Mutating a minibinder against a winged helix-turn-helix regulator

The target is a winged helix-turn-helix transcriptional regulator from Verrucomicrobiae, or possibly one domain of it.

Target sequence: MRSIKKSPIVVTSPPPKQKLSRPALEKVAGIFSAFADATRLSILQELRGGRLSVGELVANLGTSQANISKHLKLLHQAGLLTREREGLQVFYKVSEDSVYEMCQFACKRLNENAQASITEDYFI

Starting binder sequence: SPEAEEIIAIKEARFQAILSQIGGDPELLNQFIDYLLAEEDDAEPGSEEAQGIRAIREQAEEALAERQ

Modelled complex:
Amino acid sequence: MRSIKKSPIVVTSPPPKQKLSRPALEKVAGIFSAFADATRLSILQELRGGRLSVGELVANLGTSQANISKHLKLLHQAGLLTREREGLQVFYKVSEDSVYEMCQFACKRLNENAQASITEDYFI
Amino acid sequence: SPEAEEIIAIKEARFQAILSQIGGDPELLNQFIDYLLAEEDDAEPGSEEAQGIRAIREQAEEALAERQ
């Protein structure tokens, strides 16, 4: 019998000090938008084991170099990836492990609603 | 600045030399294209530096397309 743990409501936390401006909200939305693509999520999933070159990502994901490079640029511009050069190769990695906390938030919600989707166990 | 222009010119000359040394090797062309994309992204958008890097990347892409 699976028990559902009630998340504590953070009622005692003070409210946010100030509302974000429209430009600030757009920056926040940009970060979420970087996650909102199955190919980009697949790239993040592949990078869980450490850094990878563009060639390795192309081989692992079975799509074109142009498509992978486009998505890597979007993830890097959003600050979700860092890159380093070694010779002619460019390697990418997640900028910090907290990037995966965003993925896990979505996966946790899907897993908690598994009444409708028992065939999957979401993890990125 | 004169120092920045000199750095850009040296960088472009080195990229042209690398492209010449690679010749038609598809694996090295692919790696170099990835390298140039990262260099282009690091440069100021729309700058003369970014445009120069893009031109060399397009040459590498043409060389790769001739192999396919």
């Amino acid at each position: 019998m699976r028990s559902i743990k009630k998340s504590p409501i953070v009622v005692t936390s003070p409210p946010p000090k100030q509302k974000l401006s429209r430009p600030a909200l757009e920056k926040v939305a940009g970060i979420f938008s970087a996650f909102a693509d199955a190919t980009r999520l697949s790239i993040l999933q592949e990078l869980r084991g450490g850094r990878l070159s563009v060639g390795e990502l192309v081989a692992n994901l079975g799509t074109s170099q142009a498509n992978i490079s486009k998505h890597l640029k979007l993830l890097h511009q959003a600050g979700l990836l860092t890159r380093e050069r070694e010779g002619l190769q460019v390697f990418y990695k997640v900028s910090e492990d907290s990037v995966y906390e965003m993925c896990q938030f979505a996966c946790k919600r899907l897993n908690e609603n598994a009444q409708a989707s028992i065939t999957e166990d979401y993890f990125i | 600045s004169p120092e920045a222009e000199e750095i850009i010119a040296i960088k472009e000359a080195r990229f042209q030399a690398i492209l010449s040394q690679i010749g038609g090797d598809p694996e090295l062309l692919n790696q170099f294209i990835d390298y140039l994309l990262a260099e282009e992204d690091d440069a100021e958008p729309g700058s003369e530096e970014a445009q120069g890097i893009r031109a060399i990347r397009e040459q590498a892409e043409e060389a790769l397309a001739e192999r396919q």

All structures here are computed, as is every judgment that a mutation strengthens, weakens or preserves binding; nothing is measured.

The first design carries Y35L, in the binder's second helix, and we'd expect binding on par with the parent, which is the starting sequence. Y35 packs against target R85, L88 and V90, whereas leucine reaches only L88. Binder F32 also loses touch with L88, and binder A38 loses its backbone hydrogen bond to R85. The contacts do not explain why these losses cost so little. The parent keeps Y35.

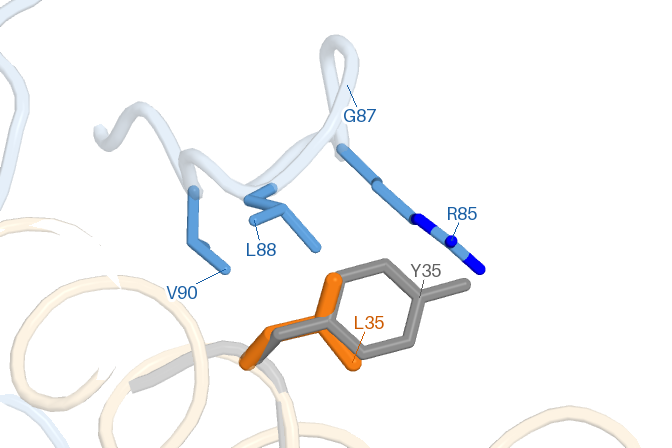
Y35L beside target R85, G87, L88 and V90, with the old side chain in gray, the new one in orange and target residues in blue. Dashes in these pictures mark polar contacts in a single prediction; only those that persist from model to model count as bonds in the text.

If N30Y is made, binding is likely to be far poorer. Binder N30, also in the second helix, packs against target Q65 and has a backbone hydrogen bond with it. Tyrosine keeps the packing but loses the bond, perhaps because its bulky ring prevents a close approach.

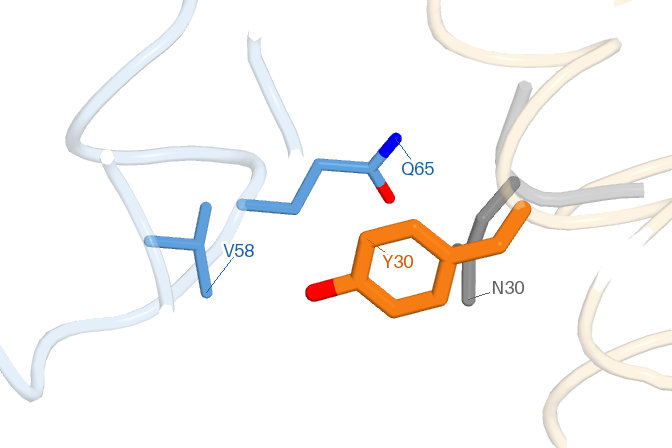
N30Y with target V58 and Q65.

The I33S variant shows much poorer predicted binding. Isoleucine and serine both only graze target Q65, so the interface offers no explanation. A small polar side chain may give the binder's second helix less support than a hydrophobic one.

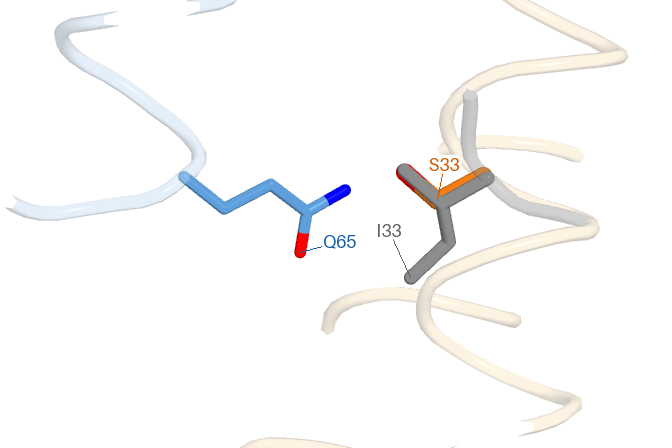
I33S with target Q65.

For D41Y, we'd expect weaker binding than the parent's. Binder D41 packs against target K73 and R83 and forms salt bridges with them. Tyrosine extends the packing to H76 and Q77 but has no charge to offer, and binder A38 loses its backbone hydrogen bond to R85 and its contact with V90. Broader coverage apparently cannot replace charge pairing at this basic patch.

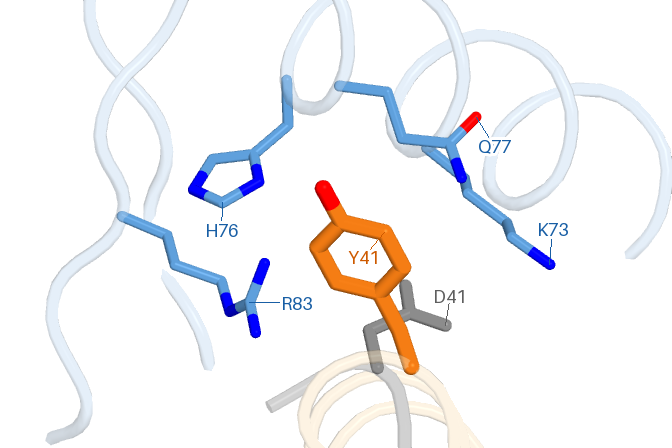
D41Y among target K73, H76, Q77 and R83.

With L37F, binding is likely to be better. Leucine at this second-helix position only brushes target S69, while phenylalanine packs against both S69 and K73 on a target helix. The ring probably fills spare room and gives the aliphatic part of the lysine a surface to rest on. This design becomes the parent.

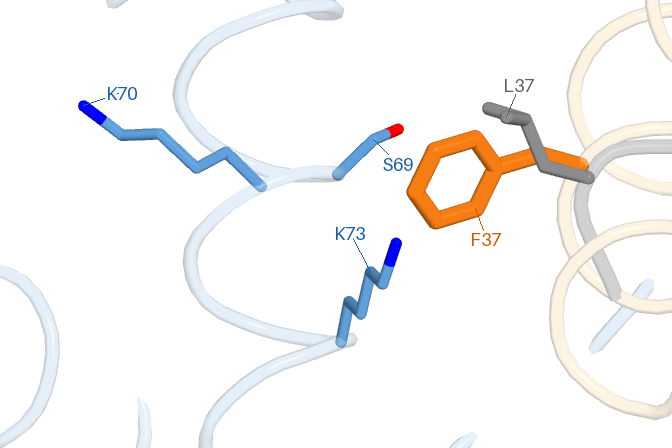
L37F with target S69, K70 and K73.

The A60V variant shows better predicted binding. Position 60 lies in the binder's third helix, and neither alanine nor valine has a lasting contact with the target. Elsewhere, binder N30 gains a side-chain hydrogen bond to target Q65. The effect is presumably indirect, with valine perhaps adjusting how the binder's helices sit together. A60V joins L37F in the parent.

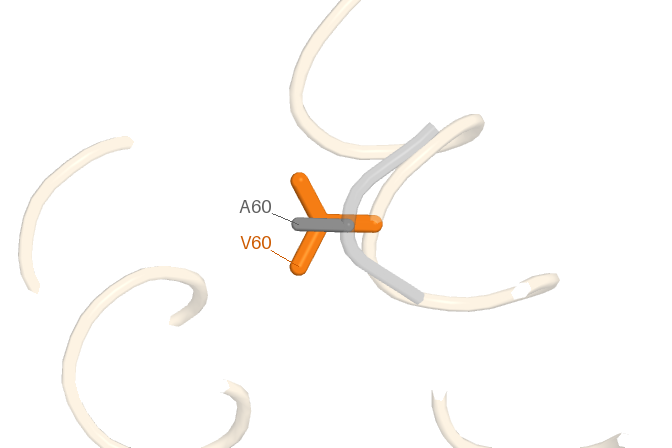
A60V, with no target residue near enough to be drawn.

For E39M, we'd expect binding to be much weaker. Binder E39 forms a salt bridge with R85, on a target strand, and methionine hardly reaches that arginine. The new hydrogen bond from binder N30 to Q65 disappears too. Methionine is about as long as glutamate, which points to the missing charge as the main cause.

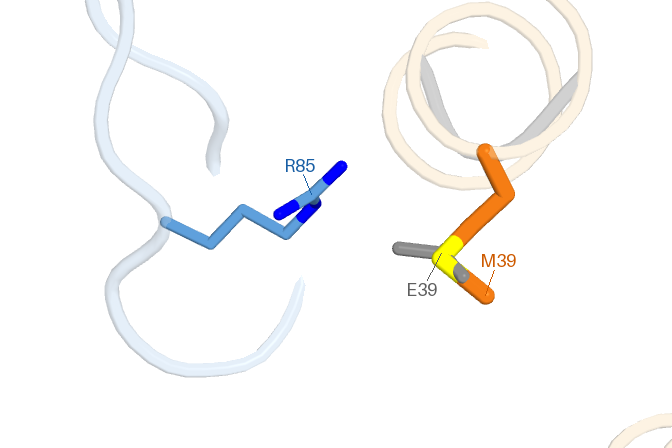
E39M with target R85.

If D34E is made, binding is likely to be poorer. Binder D34 packs against target V54 and hydrogen bonds to Q65. Glutamate keeps these contacts, adding packing on Q65 and a hydrogen bond to S69, and binder D41 gains a hydrogen bond to H76. However, binder N30 trades its side-chain hydrogen bond to Q65 for packing. The longer acid may disturb the arrangement around Q65, though the contacts alone would not suggest a loss.

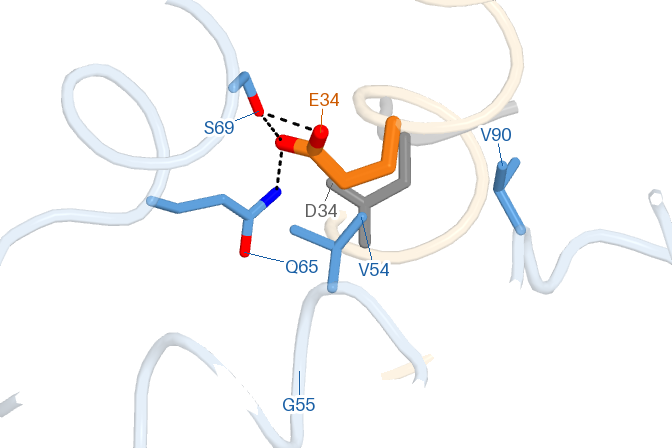
D34E among target V54, G55, Q65, S69 and V90.

The N30S variant shows better predicted binding. Serine has the same backbone and side-chain hydrogen bonds to target Q65 as asparagine, so the gain is not a matter of new contacts. A shorter side chain may make those bonds with less crowding, which would fit the tyrosine result. The parent now carries L37F, A60V and N30S.

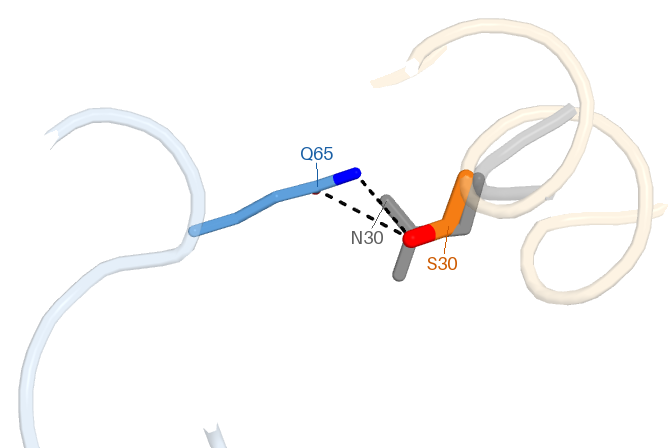
N30S with target Q65.

For F37K, we'd expect far weaker binding than the parent's. Lysine still packs against target S69 and adds a hydrogen bond to it, but gives up the ring's contact with K73. Binder D41 regains a salt bridge with K73 while losing its packing on R83 and a hydrogen bond it has to Q77 in this parent. The likely costs are the lost nonpolar surface and a positive charge placed near target K70 and K73.

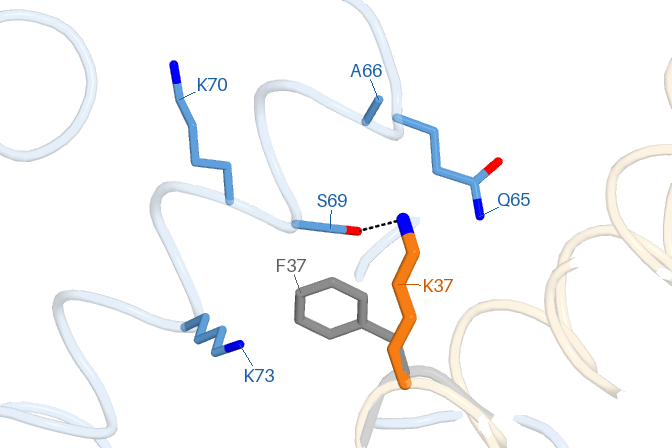
F37K among target Q65, A66, S69, K70 and K73.

With D42S, binding is likely to be much poorer. Binder D42 forms salt bridges with target R83 and R85, and serine manages only a hydrogen bond to R83. Binder F37 shifts from K73 to A66, while binder D34 picks up packing on Q65 and D41 a hydrogen bond to H76. These additions do not seem to make up for an acid that engages the neighbouring arginines together.

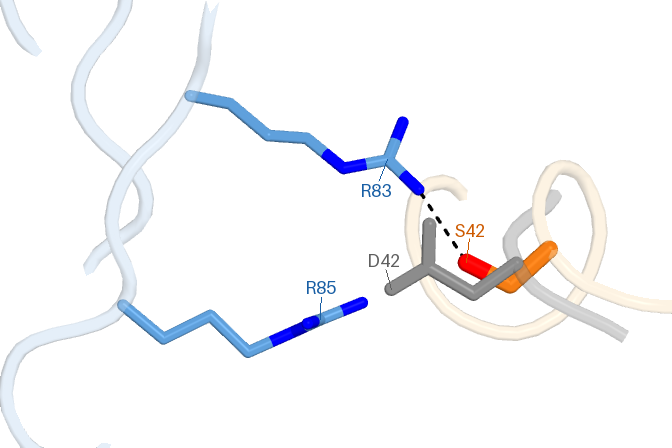
D42S with target R83 and R85.

The E39W variant shows far poorer predicted binding. The salt bridge to target R85 is lost, and tryptophan makes only glancing contact in its place. Binder F37 again moves from K73 to A66, and binder I33 settles against Q65. Aromatic rings can stack on arginine, but this one does not. Together with E39M, this suggests that position 39 needs its negative charge.

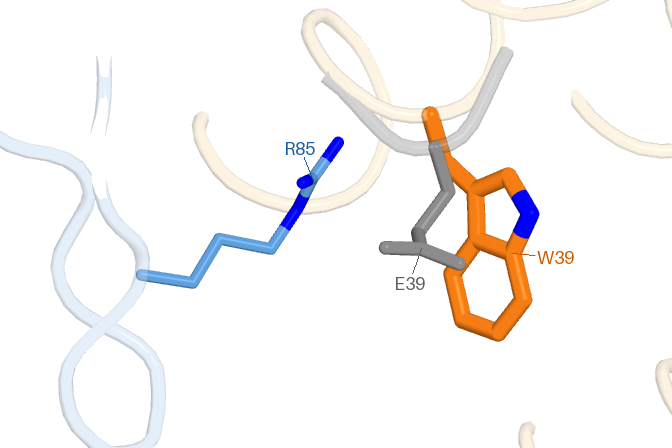
E39W with target R85.

For D41M, we'd expect weaker binding. Methionine preserves the packing against target K73 and R83 but loses aspartate's salt bridge with R83 and hydrogen bond to Q77. As with tyrosine, filling the space seems to be worth less than placing a carboxylate there.

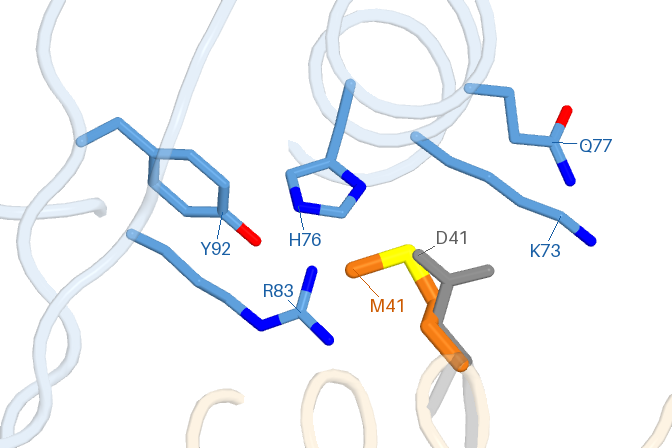
D41M among target K73, H76, Q77, R83 and Y92.

If I33H is made, binding is likely to be poorer. Histidine, like isoleucine, sits at the fringe of target Q65, and the contacts give no reason for the drop. It is much larger than serine yet is also disfavored, so polarity may matter here more than size.

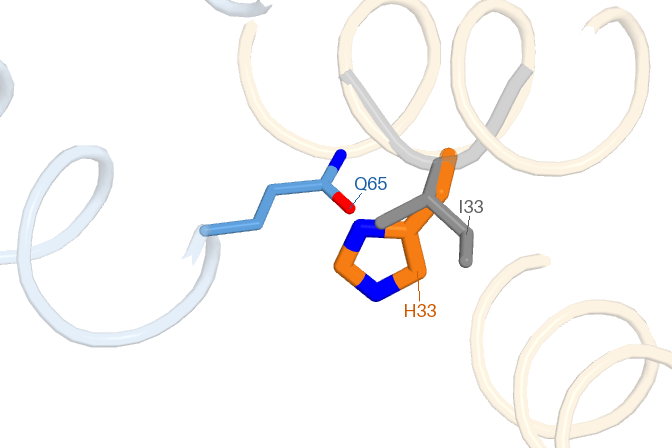
I33H with target Q65.

The Y35M variant shows poorer predicted binding. In this parent, Y35 packs against target R85 and L88, whereas methionine only skims R85, L88 and V90. Binder F32 loses L88 and binder F37 loses K73, although D41 gains a hydrogen bond to H76. Leucine, tolerated in the starting design, keeps its hold on L88, so firm packing on that loop residue may count for more than the aromatic ring itself.

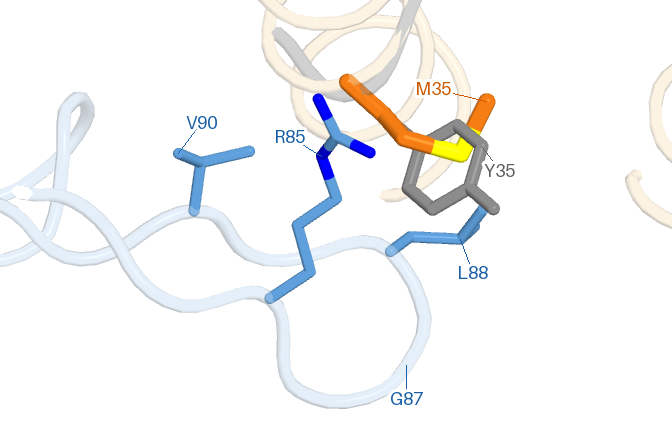
Y35M with target R85, G87, L88 and V90.

For I33V, we'd expect binding on par with the parent's. Valine has the same marginal contact with target Q65 as isoleucine. Unlike serine and histidine, it stays hydrophobic and beta-branched, which supports the idea that this position serves the binder's own packing. The parent keeps I33.

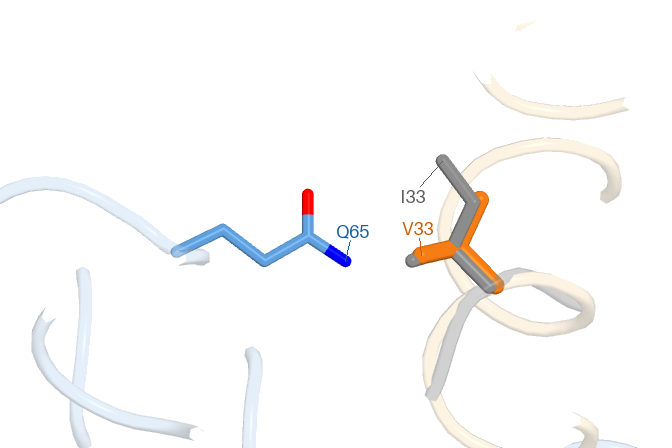
I33V with target Q65.

With S30Q, binding is likely to be poorer. Glutamine packs against target Q65 but loses serine's backbone and side-chain hydrogen bonds to it. Glutamine is well able to hydrogen bond, so its length is the probable obstacle. At position 30, the short serine and asparagine bond to Q65, while the larger glutamine and tyrosine merely lie against it.

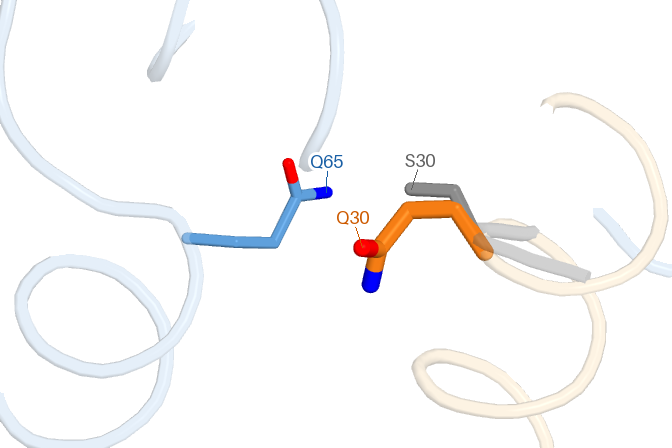
S30Q with target Q65.

The L64F variant shows essentially unchanged predicted binding. Leucine, in the binder's third helix, is only just in reach of target Q65, and phenylalanine has no persistent target contact. There seems to be little interface to lose here, and the parent keeps L64.

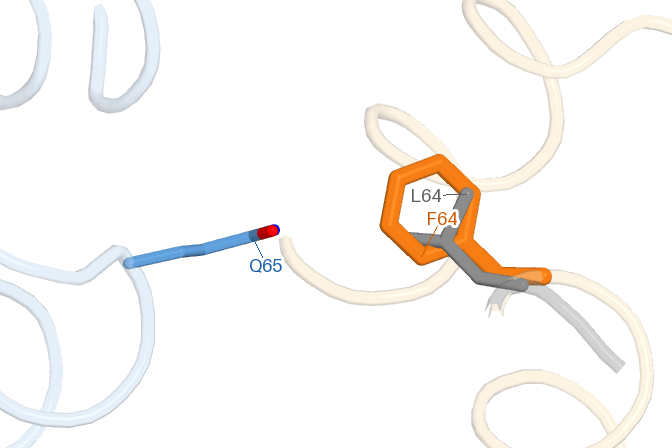
L64F with target Q65.

The best design overall carries N30S, L37F and A60V. It is predicted to bind far better than the starting design, and its interface is modelled with confidence.

Final binder sequence: SPEAEEIIAIKEARFQAILSQIGGDPELLSQFIDYLFAEEDDAEPGSEEAQGIRAIREQVEEALAERQ

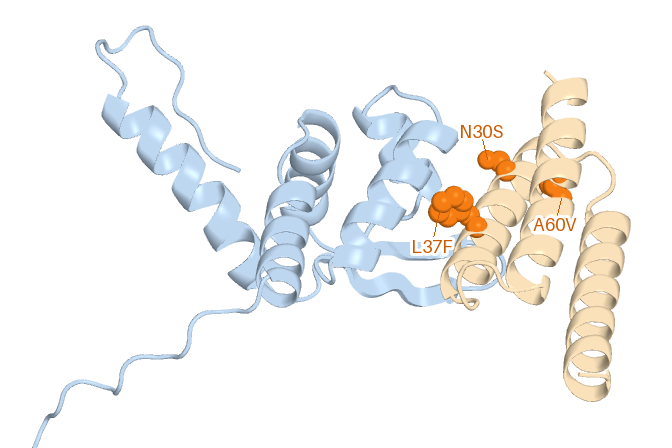
The whole final complex, with the target in pale blue, the binder in pale orange and the side chains that differ from the start as orange spheres.

The predictions favor a binder whose second helix carries nearly the whole interface and presents acids to the target's basic residues. Binder E39 pairs with target R85, D42 with R83 and R85, and D41 with R83 while also contacting K73 and Q77. Every uncharged replacement tried at these positions lowers predicted binding, most sharply at 39 and 42. Nearby, binder A38 packs against target R83 and V90 and makes backbone hydrogen bonds to the arginines, though it is not tested by mutation.

Around target Q65, the predictions favor short polar side chains, with serine at binder position 30 and aspartate at 34. Position 37 does best with phenylalanine lying against target S69 and K73. Position 35 appears to need a side chain that packs firmly on target L88, as tyrosine and leucine do, alongside the untested binder I22, Q31 and F32. Positions with little or no target contact matter too, with isoleucine or valine favored at 33 and valine over alanine at 60.

The changes to avoid, on these predictions, are removing the acids, lengthening the side chains at 30 and 34, and placing lysine at 37, methionine at 35 or a polar residue at 33. Extra contacts alone are a poor guide, since D41Y and D34E both touch more of the target and are both predicted to bind less well.